# Reading a Helical Surface: Lessons from a Minibinder

## The surface to be covered

The target's covered surface is mostly helical, with a short loop at one edge. Greasy side chains lie beside polar and charged ones, so a binder here needs both oily contacts and well-placed polar groups. The target is a bacteriophage protein from Enterobacteriaceae, and the binder is a 66-residue minibinder. All structures and binding effects here are computed, not measured, and may be wrong.

Target sequence: MGLDIYIETQPKNDLNNDASRKKVAYFRKFNALFGWMERNVGEVKNCELLELTMNDICALKAHLMHMNESNCEEYLPTCEGFFFGSQEYDEGYWHDVGELKKLVEELIKNHDFHNNRLTFCAWW

Starting binder sequence: MSDEELYRRVMGDPEARRLILRLAREPTAANQDAFWAVFQERIGNESDFADFLTYFNLRRLAAAAQ

Modelled complex:
Amino acid sequence: MGLDIYIETQPKNDLNNDASRKKVAYFRKFNALFGWMERNVGEVKNCELLELTMNDICALKAHLMHMNESNCEEYLPTCEGFFFGSQEYDEGYWHDVGELKKLVEELIKNHDFHNNRLTFCAWW
Amino acid sequence: MSDEELYRRVMGDPEARRLILRLAREPTAANQDAFWAVFQERIGNESDFADFLTYFNLRRLAAAAQ
């Protein structure tokens, strides 16, 4: 039980084919990412897809480039929710931030945003 | 192309400027596609587009911090 986050991609010309949907990333209880998506992308509904544009990923990169241990609450604050995990800026938080930084760099370098839909989906 | 040159080219082109400001206000796929169409025609390639979007967002964060 708890917050699961899936980042997935699918060719825009094949959206009716579940087999073409591919997992790009997974996060467990990364509630700060959930909050970021609600503030910057749009309303996050349980088990519903939220489309991410290239600009959304570039905005996330910009936030990640500015943040450090002294200012992280300003750029990527934790948020509350049932079984969303810790609201502390602890080792788990910074591990997830590191993984998120890797994901963002990979997407900007290698993901074809023009032909593939990128989605965020949270389950809790 | 340098980040500052990309920024100057976009903000100095009336149509590109209008579209990036629209995208910033309403960040939808449709508004991004509209901006990309003008960007690729007048400004630069896809690599430049990613660089511009990142730099544009960095500048907005810096301005908001003041």

On the target, T53 sits in the loop, and M54, N55, C58, A59, K61, A62, H63 and M65 follow along a helix, with Y75 nearby. The starting binder lays helix 4 along this stretch, through F49, L53, T54, N57, L58 and L61. Its L23 (helix 2) and Q32 (helix 3) reach the T53–N55 end. This design is the first reference.

## The loop, helix 2 and the length of helix 4

What happens when the binder's loop and the far end of its helix 4 change together, in the mutant P27T/L61H?

Result: P27T/L61H is predicted to boost binding strongly, and it becomes the reference. P27 only grazes target N40, N55 and D56, while T27 packs against T53 and N55. L61 packs on A62, H63 and Y75; H61 keeps H63 and Y75 and adds a hydrogen bond to H63. Two mutations arrive together, so neither can yet take the credit.

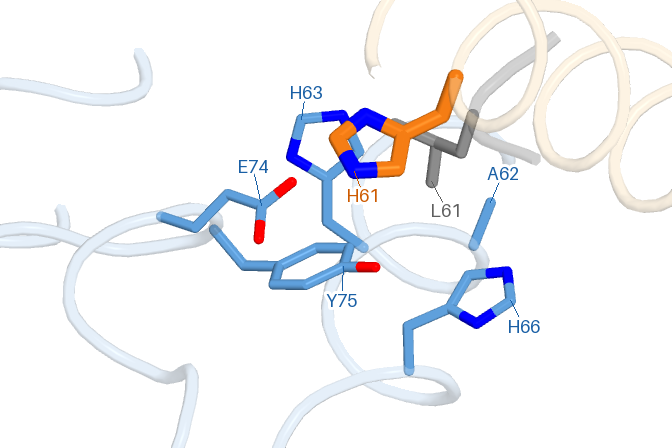
Close-up of L61H, with the old side chain gray, the new one orange, and target residues A62, H63, H66, E74 and Y75 blue. These views use one predicted model apiece and draw its polar contacts as dashes; only those that persist from model to model count as bonds in the text.

Does it matter if a leucine in helix 2 loses a little length, as in L23V?

Result: Predicted binding is weaker, and the reference stays. Both L23 and V23 pack on target N55, so the list of contacts doesn't separate them. Valine is smaller, and probably covers N55 less fully.

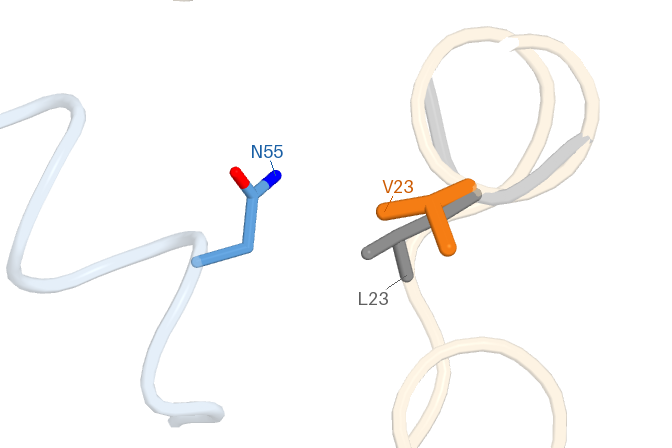
Close-up of L23V beside target residue N55.

What if helix 4 swaps a leucine for a polar side chain and a histidine for a greasy one, in L53Q/H61I?

Result: L53Q/H61I is predicted to weaken binding severely, so the reference stands. In the reference, L53 packs on M54, N55 and C58, and H61 contacts H63 and Y75. The mutant's own contacts can't be read with confidence. Polar glutamine is likely a poor stand-in for leucine beside M54, but the pair doesn't show which mutation does the harm.

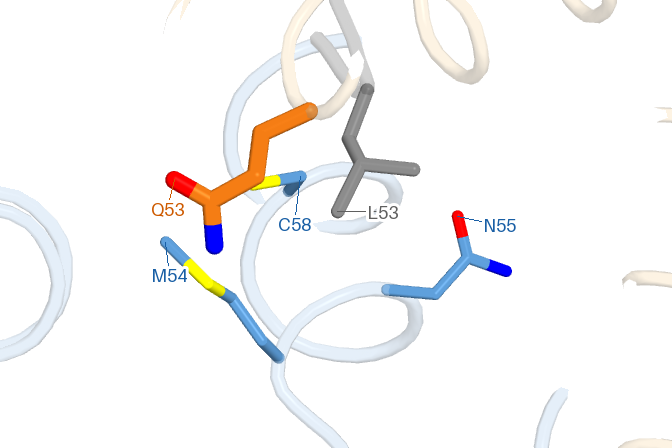
Close-up of L53Q, laid onto the reference's pose, with target residues M54, N55 and C58.

What does loop position 27 contribute by itself, if T27P restores the proline and leaves H61 alone?

Result: Predicted binding is far weaker, and T27 stays. T27 packs on T53 and N55; the placement of P27 is uncertain. This mutant isolates one half of the first pair: with H61 present, threonine is much preferred to proline. A likely reason is that threonine offers a hydroxyl to a polar patch, and proline doesn't.

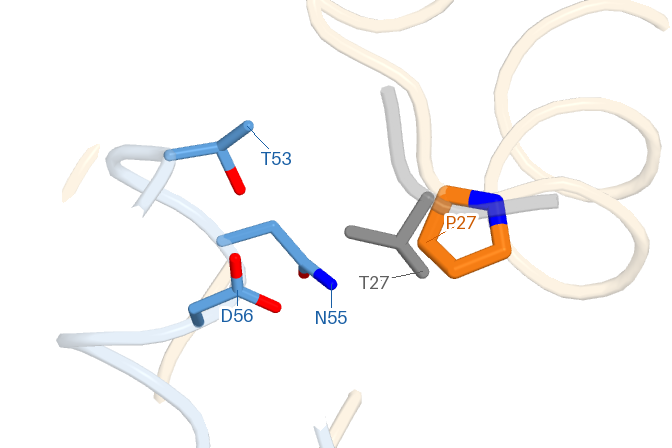
Close-up of T27P near target residues T53, N55 and D56.

Can helix 4 take a histidine near its start and a glutamine further along, as in E46H/L58Q?

Result: The mutant is predicted to diminish binding greatly, and the reference is unchanged. Beforehand, E46 hydrogen-bonds to target H114, and L58 packs on A62 and M65. No trustworthy contacts replace these. Glutamine is polar where leucine meets greasy neighbors, which may hurt, but the share due to E46H is unknown.

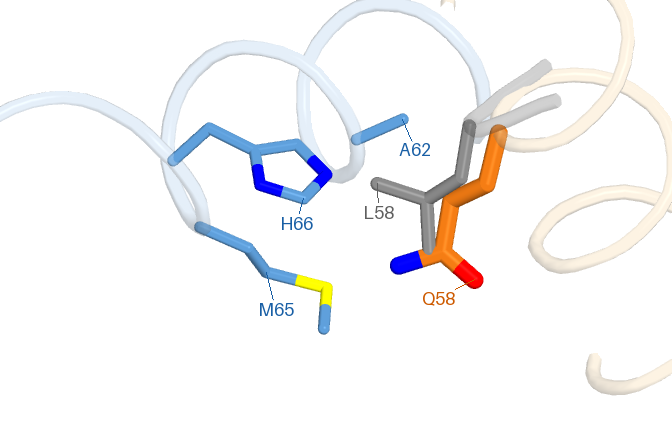
Close-up of L58Q with target residues A62, M65 and H66.

## The middle of helix 4

What does an aromatic ring do in place of a small amide, in N57Y?

Result: N57Y is predicted to strengthen binding, a plain gain, and becomes the reference. N57 hydrogen-bonds to target N55 and packs on A59. Y57 keeps both contacts and also packs on N55. Elsewhere, T27 trades its packing on T53 for hydrogen bonds to T53, N55 and D56. Tyrosine's larger surface, with a hydroxyl still available, plausibly explains the gain.

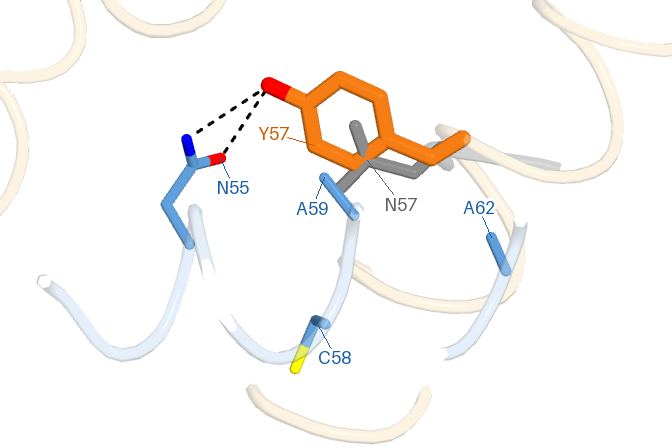
Close-up of N57Y with target residues N55, C58, A59 and A62.

Does a ring also suit the neighboring position, in T54Y?

Result: Predicted binding is much weaker, and T54 remains. The threonine packs on target K61, while the tyrosine has no reliable placement. Tyrosine is far bulkier, so crowding is a reasonable suspicion, though the contacts can't confirm it.

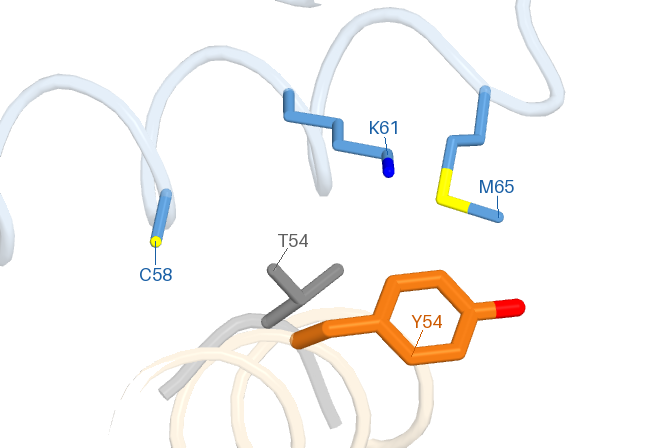
Close-up of T54Y, laid onto the reference's pose, with target residues C58, K61 and M65.

Is grease alone enough at position 57, where Y57L removes both ring and hydroxyl?

Result: Y57L is predicted to diminish binding by a wide margin, so Y57 is kept. The tyrosine hydrogen-bonds to N55 and packs on N55 and A59. Leucine's side chain cannot form a hydrogen bond, which probably counts against it next to N55. Its modelled position is too unsure to say more.

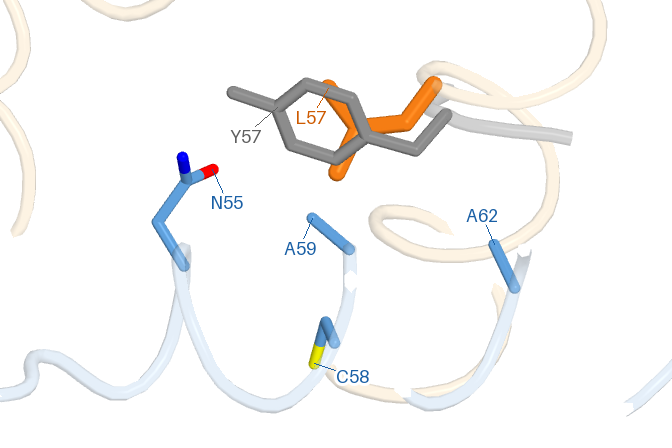
Close-up of Y57L with target residues N55, C58, A59 and A62.

## Helix 3 at the loop, and helix 4 again

How much do the hydrogen bonds of Q32 matter, if Q32A trims that side chain away?

Result: Predicted binding is essentially unchanged, and the reference keeps Q32. The glutamine hydrogen-bonds to T53 and to the backbone of M54 and N55, and packs on T53 and M54. A32 only packs on T53. The lost bonds seem to be worth little overall, perhaps because polar groups also give up water to form them.

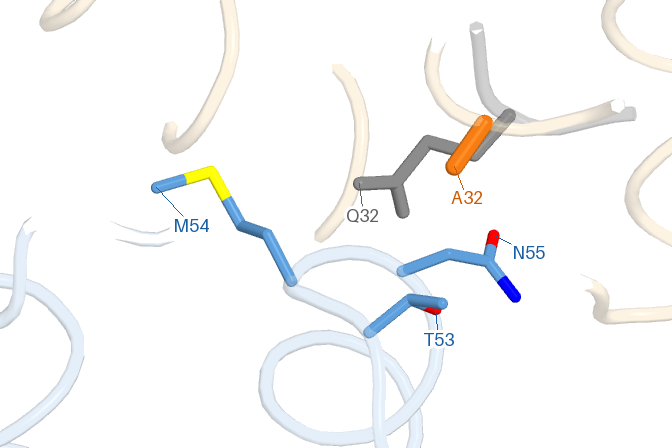
Close-up of Q32A with target residues T53, M54 and N55.

What does proline do within helix 4, in L58P?

Result: L58P is predicted to weaken binding drastically, and L58 stays. The leucine packs on A62 and M65; the proline's contacts are unresolved. Proline tends to disrupt helices, so the damage may come from the fold as much as from the missing leucine.

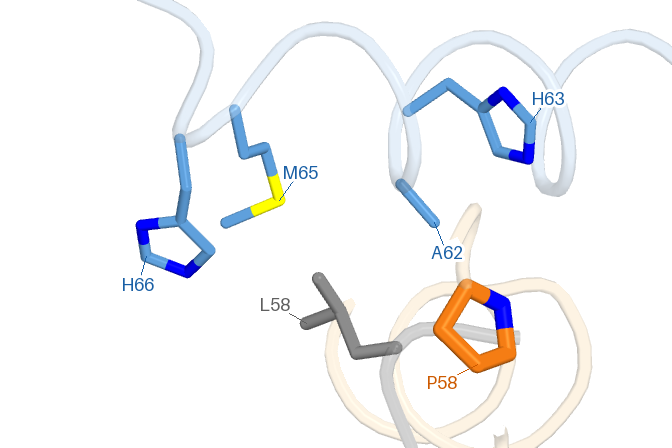
Close-up of L58P, laid onto the reference's pose, with target residues A62, H63, M65 and H66.

If position 57 keeps a polar group but loses its ring, as in Y57Q, what follows?

Result: Predicted binding is far weaker, and Y57 holds its place. Q57 still hydrogen-bonds to N55 and packs on A59, but no longer packs on N55. T27 also loses its hydrogen bonds to T53, N55 and D56, and packs on N55 instead. The hydrogen bond at 57 is evidently not sufficient; the ring's surface seems to matter too.

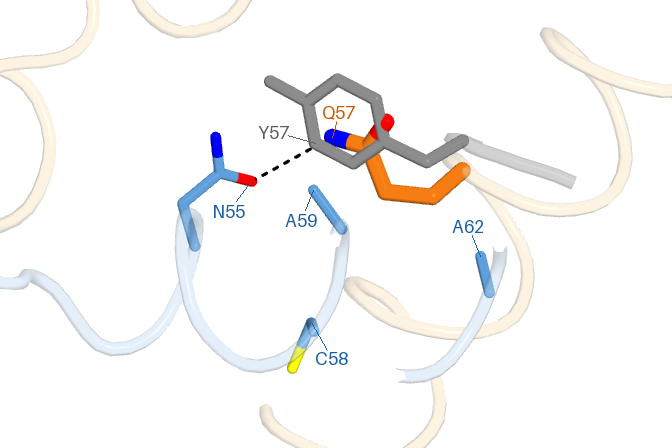
Close-up of Y57Q with target residues N55, C58, A59 and A62.

Can a long, greasy side chain serve at position 32, in Q32M?

Result: Q32M is predicted to diminish binding heavily, and Q32 stays. M32 packs on T53 alone, just as A32 does, yet alanine leaves the prediction level. Lost hydrogen bonds at 32 therefore can't be the whole story. T27 loses hydrogen bonds to T53 and N55 and its packing on D56, so a bulky greasy group may disturb this polar corner.

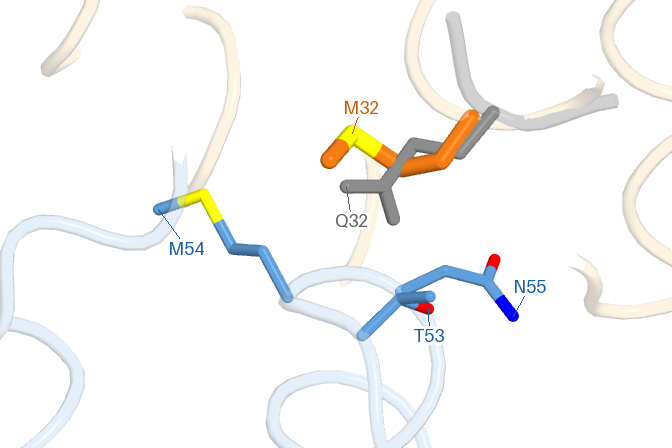
Close-up of Q32M with target residues T53, M54 and N55.

What if two leucines of helix 4 shrink at once, in L53V/L58G?

Result: Predicted binding is much weaker, so both leucines remain. L53 packs on M54, N55 and C58, and L58 on A62 and M65. The mutant's contacts are not dependable. Glycine has no side chain to cover A62 and M65, a probable cost, but the effect of L53V is not isolated.

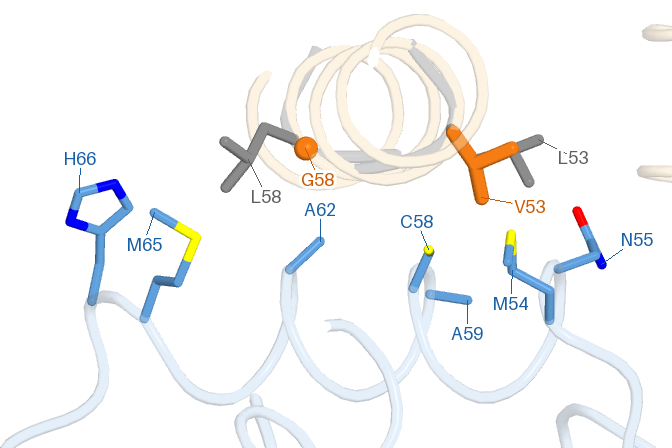
Close-up of L53V/L58G, laid onto the reference's pose, with target residues M54, N55, C58, A59, A62, M65 and H66.

Does leucine's branched shape fare differently from methionine's at position 32, in Q32L?

Result: Q32L is predicted to weaken binding by a large amount, and the reference stands. L32 packs only on T53, and T27 loses its hydrogen bonds to T53, N55 and D56. The pattern resembles Q32M, and again suggests that greasy bulk is unwelcome here.

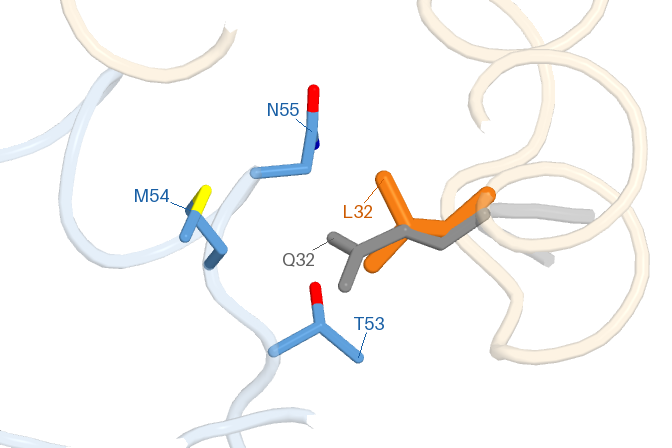
Close-up of Q32L with target residues T53, M54 and N55.

What happens when a small alanine gains an amide while L58 turns polar, in A50N/L58Q?

Result: The mutant is predicted to diminish binding severely, and is not carried forward. A50 only brushes M54, C58 and I108, whereas L58 packs on A62 and M65. The new contacts are unclear. Losing leucine's greasy surface is a likely contributor, but A50N could be one as well.

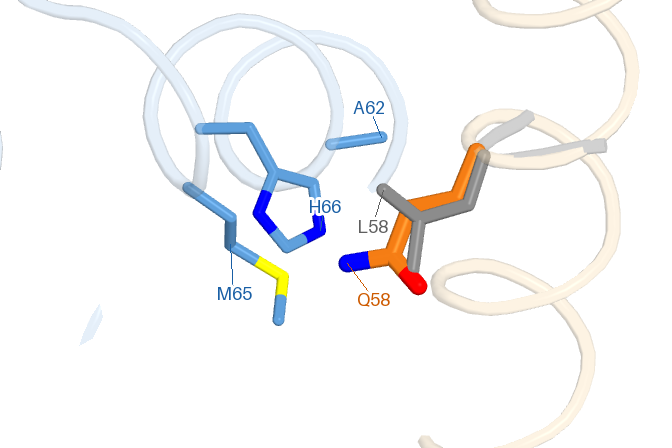
Close-up of L58Q, laid onto the reference's pose, with target residues A62, M65 and H66.

With T27 and Y57 in place, which side chain suits position 61 when H61L brings back the leucine?

Result: Predicted binding is stronger, a plain gain, and H61L joins the reference. In this context H61 packs only on H63, while L61 packs on A62, H63, H66 and Y75. T27 loses its hydrogen bond to T53. The wider greasy contact appears to outweigh that loss.

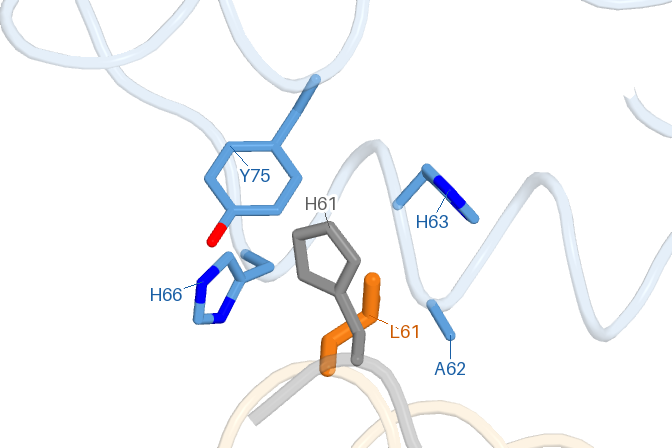
Close-up of H61L with target residues A62, H63, H66 and Y75.

The last reference is the best design overall. It differs from the start by P27T and N57Y, and its predicted binding is far stronger.

Final binder sequence: MSDEELYRRVMGDPEARRLILRLARETTAANQDAFWAVFQERIGNESDFADFLTYFYLRRLAAAAQ

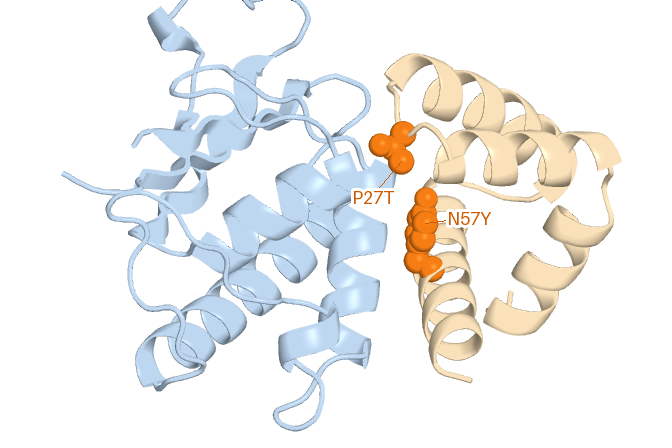
The whole final complex, with the target pale blue, the binder pale orange, and the side chains that differ from the start as orange spheres.

## What the helix and its loop ask of a binder

The predictions favor a binder whose helix 4 carries most of the interface. Position 57 wants tyrosine, which combines a broad ring with a hydrogen bond to target N55; asparagine, leucine and glutamine all do worse. Position 61 favors leucine over histidine, for its reach across A62, H63, H66 and Y75.

Leucine at 58, against A62 and M65, looks worth keeping. Every mutant that changes it fares far worse, though only proline is tested alone, and proline may also upset the helix. Leucine at 53 is a sensible choice, but its mutations always come with others. Position 54, beside K61, favors threonine over bulky tyrosine.

Near the target's T53–N55 end, the predictions favor threonine over proline at 27 and leucine over valine at 23. Position 32 accepts glutamine or alanine, but not the greasy bulk of methionine or leucine. Positions 46 and 50 remain open, since each changes only alongside L58.

The broad lesson is to match greasy side chains to the A62–M65 stretch, keep the T53–D56 corner polar and uncrowded, and add size only where the surface has room for it.